Engineer: The target is cingulin from Streptococcus, possibly just one domain: MGMNDSLEEKYKQDIMNIEKVEESLDFMRQDAFRKTDMMIEELLYYTRNQSSNELYPIIHQMNANVEEFNLYLINRIHRLQDEKEEITAKYRKELEQLEEERRKQKREENL

The starting binder is a nanobody, numbered sequentially along its chain: QVQLQESGGGLVQAGGSLRLSCAASGNIFGLHWMGWYRQAPGKEREFVAAIIGSGIPIYADSVKGRFTISRDNAKNTVYLQMNSLKPEDTAVYYCASGYLLYWGQGTQVTVSS

Computed backbone of the complex, before any changes:
């Protein structure tokens, strides 16, 4: 296995690991919204013959909680995207260094 | 950061209709609850209607059967269709998130007798 293959394999593995976490966080985010909506639908069904004045504060708080959780997860996803950019930039720099070393070695061989 | 812009307010006679719009812009990820609140002079701001991400509407008792909230996710816009308007519906109408993190500037609705 050549040095470029090892470097590329590590890069691909690092990106894949981050993308797995991103997918998990996105699923958790969507699942939280779906579950919150299901609870609201159930609440509205069982209370449909009652005044909504008592329901509004409860539903409002349920939505506030899930929106806050969502913002937390979105911020984590953005940090992971930044990390992928950093890893990609490091990988490109390491490739450039390897190419420069090859050019120096070839010049020395021709001397 | 989200910005909300209301439109569609105005002067209308009792029994008439108006349609309010609220366009959301900016980083709108995670805006699940969007709703309408109103404030009449000398009164506290009160809930009018809201719609959650799944499309389920919620109405204050005072507007049930007369107002309809709807959502166009492609345009990131929420609508409030107000029918059978009464003088007591006179207020500044505000668009807001359900967590009350983001507010519009308000649009005046005036219902004359």
């Amino acid at each position: 296995m050549g040095m470029n293959d090892s470097l590329e394999e590590k890069y691909k593995q690092d990106i894949m690991n981050i993308e797995k976490v991103e997918e998990s966080l996105d699923f958790m985010r969507q699942d939280a919204f779906r579950k919150t909506d299901m609870m609201i639908e159930e609440l509205l069904y069982y209370t449909r013959n009652q005044s909504s004045n008592e329901l509004y504060p409860i539903i409002h708080q349920m939505n506030a909680n899930v929106e806050e959780f969502n913002l937390y997860l979105i911020n984590r996803i953005h940090r992971l995207q930044d990390e992928k950019e950093e890893i990609t930039a490091k990988y490109r720099k390491e490739l450039e260094q390897l190419e420069e070393e090859r050019r120096k070695q070839k010049r020395e061989e021709n001397l | 950061q989200v910005q909300l812009q209301e439109s569609g307010g105005g002067l209308v006679q009792a029994g008439g209709s108006l349609r309010l719009s609220c366009a959301a812009s900016g980083n709108i990820f995670g805006l699940h609850w969007m709703g309408w609140y109103r404030q009449a002079p000398g009164k506290e701001r009160e809930f009018v209607a809201a719609i959650i991400g799944s499309g389920i509407p919620i109405y204050a008792d005072s507007v049930k059967g007369r107002f309809t909230i709807s959502r166009d996710n492609a345009k990131n816009t929420v609508y409030l269709q107000m029918n059978s308007l009464k003088p007591e519906d006179t207020a500044v109408y505000y668009c807001a998130s359900g967590y009350l993190l983001y507010w519009g500037q308000g649009t005046q609705v005036t219902v004359s007798s």

Where is the site?

Analyst: On a mostly helical surface between target Phe33 and Leu71, mixing hydrophobic and acidic side chains. Nothing here was made or tested; structures and outcomes alike are predictions. Changed residues are the binder's, and their contact partners are the target's.

Engineer: Step one is Leu101Gln in CDR3. The starting design has no reliable pose to supply contacts.

Analyst: The modelled interface improves greatly, making this the incumbent. Gln101 only grazes His60, so its contacts don't explain the gain.

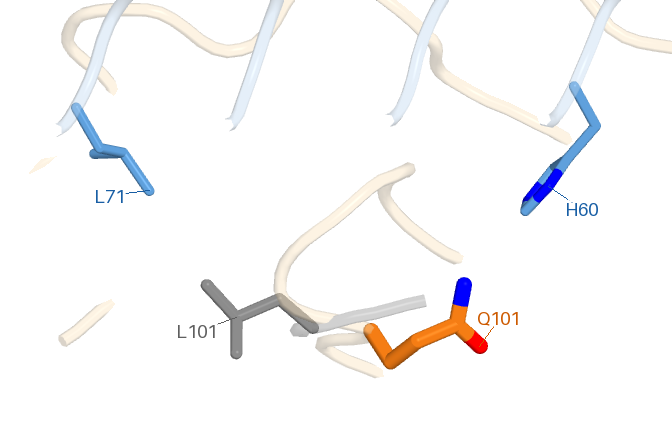
Leu101Gln near His60 and Leu71, with the old side chain gray, the new one orange and target residues blue. Here and below, any dashes link polar atoms that lie close in one sampled model; the text counts only contacts that most of the models share.

Engineer: What about Phe29Asp with Tyr99Met? Phe29 in CDR1 brushes Ile74; Tyr99 in CDR3 lies against Ala64, Glu67, Glu68 and Leu71, with a backbone hydrogen bond to Glu67.

Analyst: The modelled interface holds level, and the incumbent stays. Asp29 forms a salt bridge with Arg29, while Met99 keeps only Ala64. Gain and loss may cancel.

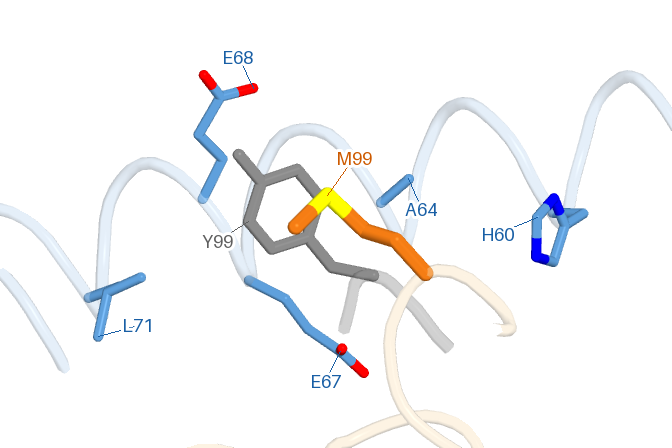
Tyr99Met with Ala64, Glu67, Glu68 and Leu71.

Engineer: And His32Asn in CDR1? The histidine rests on Phe33 and Glu67, hydrogen-bonding to Asp37 and, through backbone, Glu67.

Analyst: This is expected to be a weaker binder. Asn32 keeps those contacts and adds a hydrogen bond to Asn63, though binder Tyr99 stops packing against Glu67. Perhaps a ring fills this spot better than an amide.

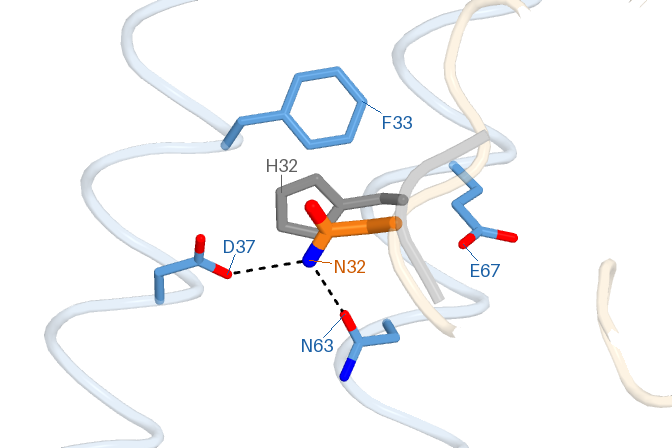
His32Asn with Phe33, Asp37, Asn63 and Glu67.

Engineer: Suppose His32Arg comes with Ile52Lys? His32 has those same partners, and Ile52 in CDR2 sits against Asp37 and Ile40.

Analyst: The modelled interface deteriorates sharply, leaving no dependable pose. Long, charged side chains may fit poorly despite the nearby acids, but neither change can be singled out.

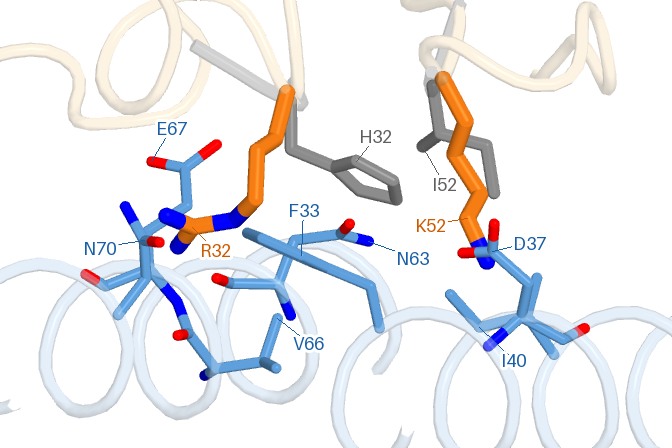
His32Arg and Ile52Lys, laid onto the earlier pose, near Phe33, Asp37, Ile40 and Glu67.

Engineer: Next is Ile58Phe in CDR2, where the isoleucine contacts Ile59.

Analyst: The variant is expected to be a stronger binder and becomes the incumbent. Phe58 reaches Leu44, Ser52, Leu55 and Tyr56 as well as Ile59. The larger ring probably covers more of this mostly hydrophobic patch.

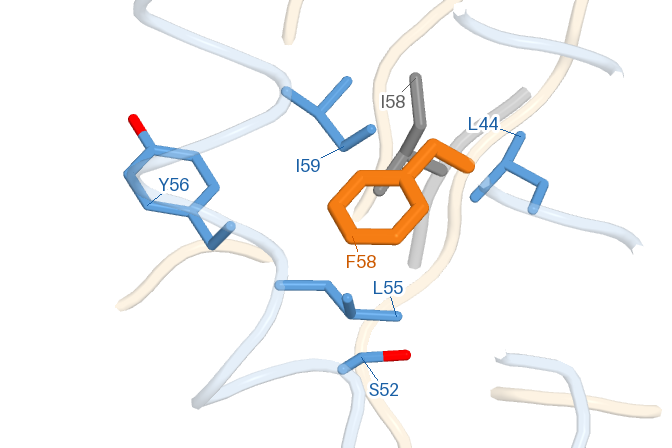
Ile58Phe with Leu44, Ser52, Leu55, Tyr56 and Ile59.

Engineer: How does Ile52Leu fare? Ile52 now only skims Asp37, Ile40, Ile59 and Asn63.

Analyst: It is expected to be a much weaker binder. Leu52 settles against Asp37 and Ile40, but binder Trp33 loses Ile59, and binder Ile56 loses Asp37 and Ile40. The different branching seems to displace its neighbours.

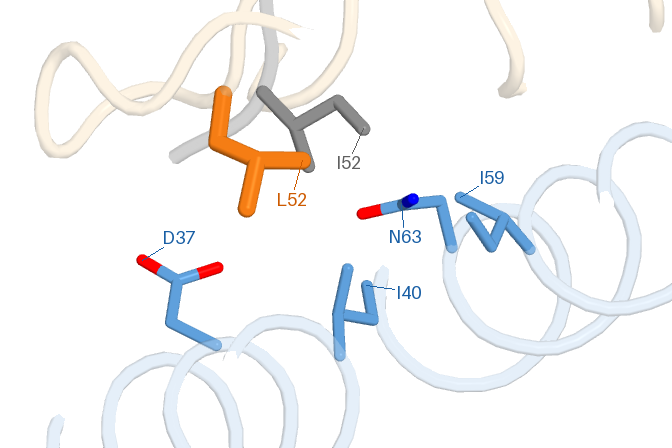
Ile52Leu with Asp37, Ile40, Ile59 and Asn63.

Engineer: Consider Ile56Leu with Tyr99Phe. Ile56 in CDR2 touches Asp37, Ile40 and Glu41; Tyr99 has its earlier contacts plus a hydrogen bond to Glu68.

Analyst: The modelled interface deteriorates markedly. Leu56 shifts to Glu41 and Leu44, while Phe99 retains just Ala64 and the backbone bond to Glu67. Binder Tyr37 also stops packing against target Tyr56. The binder may be reseating, through either change or both.

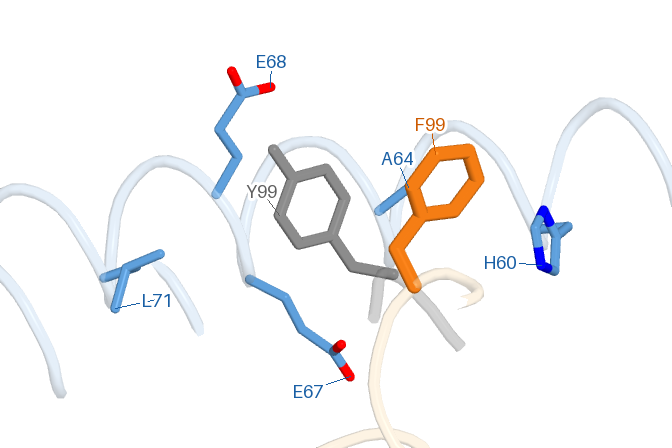
Tyr99Phe with Ala64, Glu67, Glu68 and Leu71.

Engineer: What of Leu100Phe in CDR3? The leucine leans on Leu71.

Analyst: A much weaker binder is expected. Phe100 meets His60 instead, and binder Tyr99 moves toward His60 too, giving up its packing on Glu67. The ring plausibly forces the loop to rearrange.

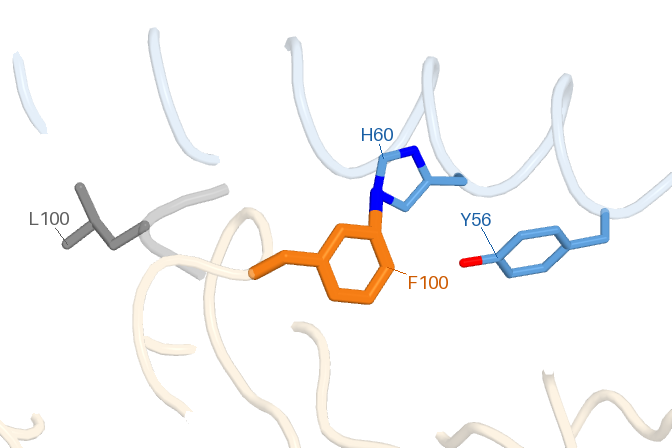
Leu100Phe near Tyr56 and His60, with the old binder laid onto the new pose.

Engineer: Take Tyr99Val, replacing the ring that spans Ala64, Glu67, Glu68 and Leu71.

Analyst: The modelled interface is essentially unchanged, so the incumbent remains. Val99 touches His60 and Ala64, and binder Leu100 picks up His60. That alternative packing may offset the lost hydrogen bonds.

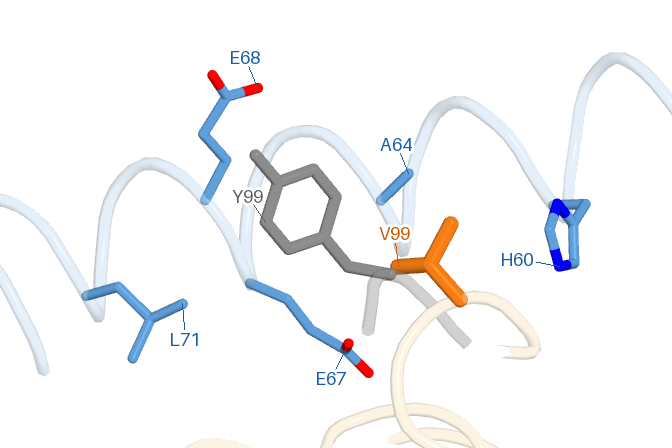
Tyr99Val with His60, Ala64, Glu67, Glu68 and Leu71.

Engineer: And His32Ser? The histidine currently contacts Phe33, Asn63, Val66 and Glu67, and still hydrogen-bonds to Asp37.

Analyst: Here the modelled interface deteriorates severely, and no trustworthy pose emerges. Serine is probably too small to pack here while reaching Asp37.

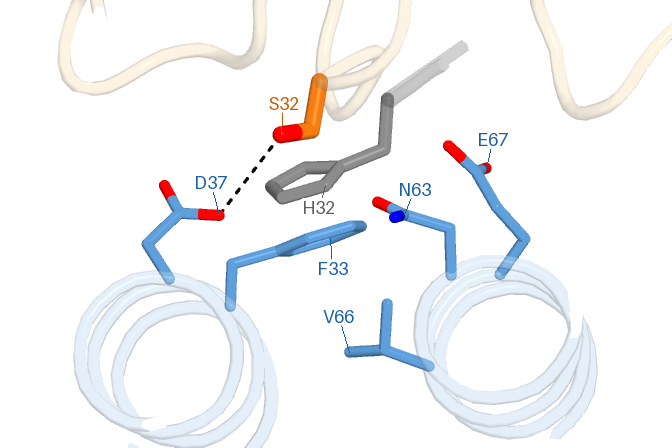
His32Ser with Phe33, Asp37, Asn63, Val66 and Glu67.

Engineer: Now Leu31Phe with Gly55Arg. Leu31 in CDR1 grazes Glu67, and Gly55 in CDR2 has no consistent partner.

Analyst: The modelled interface improves, and the pair joins the incumbent. Phe31 still only grazes Glu67, whereas Arg55 forms a salt bridge with Glu41. That charge pairing is a plausible cause, though neither change appears alone.

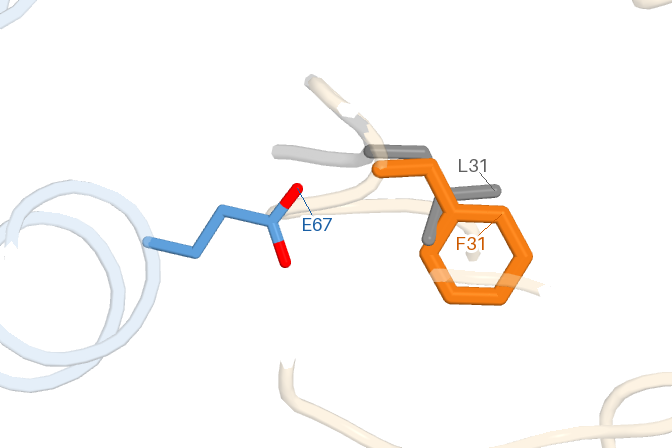
Leu31Phe beside Glu67.

Engineer: What happens with Trp33Asn in CDR1? The tryptophan lies across Tyr56, Ile59, His60 and Asn63, with a backbone hydrogen bond to Glu67.

Analyst: The result is expected to be a far weaker binder, with no credible pose. A small polar amide presumably cannot replace that broad aromatic surface.

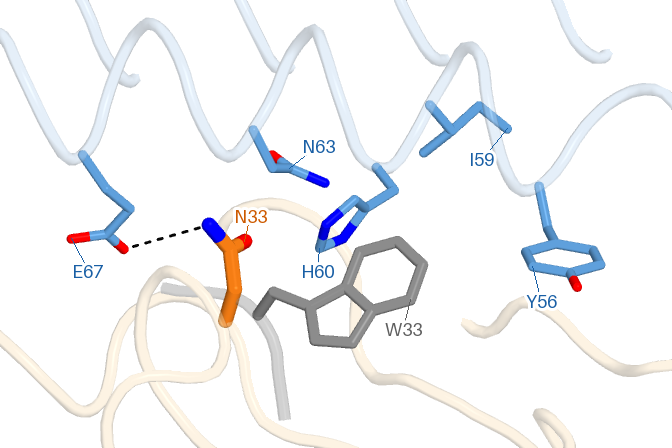
Trp33Asn with Tyr56, Ile59, His60, Asn63 and Glu67.

Engineer: How about Ile52Phe with Tyr99Val? Ile52 touches Ile40, and Tyr99 still spans Ala64 to Leu71.

Analyst: The modelled interface deteriorates badly. Phe52 contacts Ile40, Ile59 and Asn63; Val99 contacts His60, Ala64 and Glu67. Valine alone was neutral on an earlier incumbent, so suspicion falls on Phe52's bulk, although the added contacts don't explain the decline.

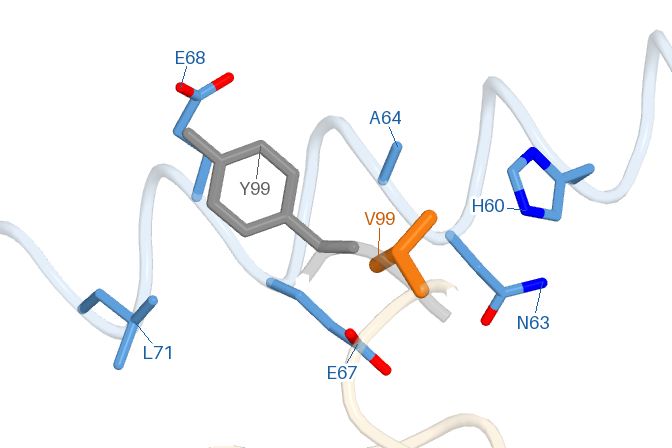
Tyr99Val with His60, Ala64, Glu67 and Leu71.

Engineer: Then His32Gln with Gly98Tyr? His32 engages Phe33, Asp37 and Glu67, while Gly98 in CDR3 lightly touches His60, Asn63 and Glu67.

Analyst: Together they are expected to give a much weaker binder, whose pose is uncertain. Losing histidine's ring, crowding the glycine's space, or both could be responsible.

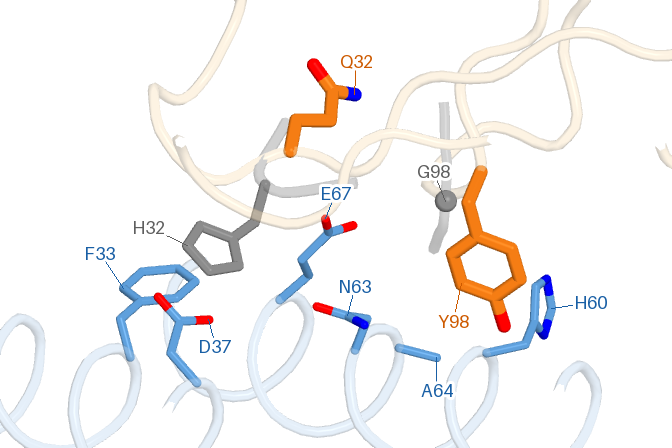
His32Gln and Gly98Tyr with Phe33, Asp37, His60, Asn63 and Glu67.

Engineer: And Ile52Arg, in place of the isoleucine against Ile40?

Analyst: The modelled interface deteriorates steeply, with no reliable placement. Since even leucine is unfavorable here, the position likely depends on isoleucine's exact shape.

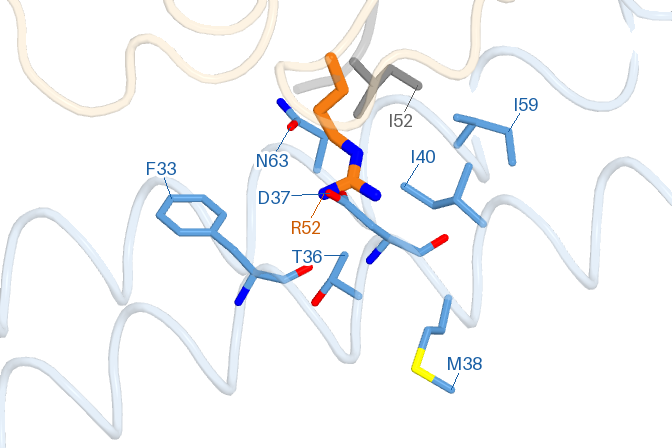
Ile52Arg, laid onto the earlier pose, near Asp37, Ile40, Ile59 and Asn63.

Engineer: What does Trp33Phe do? Trp33 still covers Tyr56, Ile59, His60 and Asn63.

Analyst: The modelled interface stays about the same, and the incumbent stands. The binder's new phenylalanine keeps His60, Asn63 and the backbone bond to Glu67, while binder Ile52 gains Asn63. A smaller aromatic ring apparently suffices.

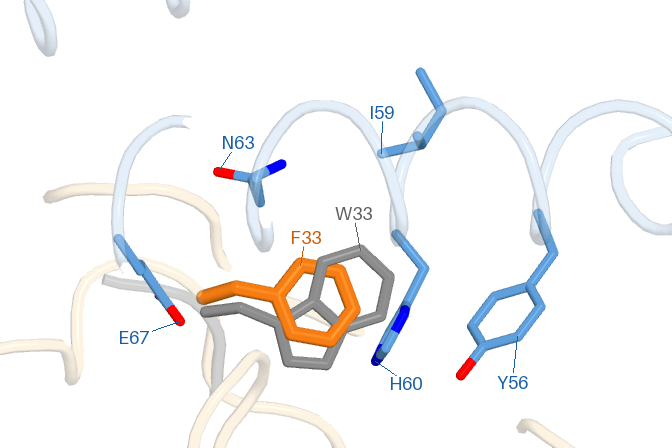
Trp33Phe with Tyr56, Ile59, His60, Asn63 and Glu67.

Engineer: Which design is best overall?

Analyst: The one carrying Leu31Phe, Gly55Arg, Ile58Phe and Leu101Gln. It has a confidently modelled interface and is expected to be a much stronger binder than the start: QVQLQESGGGLVQAGGSLRLSCAASGNIFGFHWMGWYRQAPGKEREFVAAIIGSRIPFYADSVKGRFTISRDNAKNTVYLQMNSLKPEDTAVYYCASGYLQYWGQGTQVTVSS

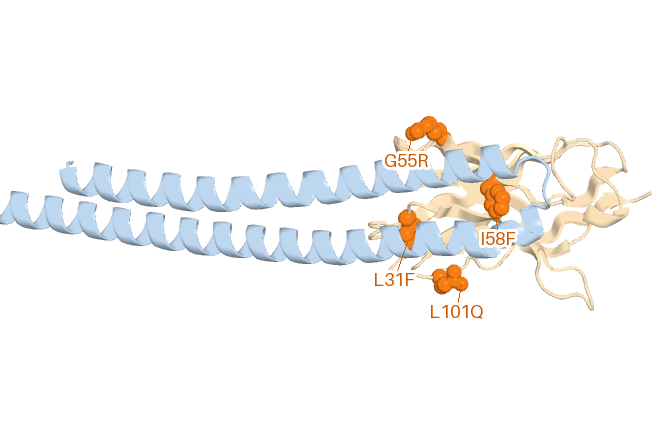
The final complex, target pale blue and binder pale orange, with changed side chains as orange spheres.

Engineer: So what does this target want?

Analyst: The predictions favor aromatic side chains at binder positions 33 and 58, around target Tyr56 and Ile59, and histidine at 32, linking target Phe33, Asp37 and Glu67. They favor isoleucine at 52, leucine over phenylalanine at 100, and glutamine over leucine at 101, the last for unclear reasons. Arg55 opposite target Glu41 and the retained Ile56 look useful, though neither is isolated.

The framework also contributes in the model: binder Tyr37 and Phe47 meet target Tyr56, while binder Asp61 and Lys64 hydrogen-bond to target Ser52. Position 99 accepts valine as well as tyrosine. The predictions argue against replacing His32, reshaping or charging position 52, and putting a small polar residue at 33.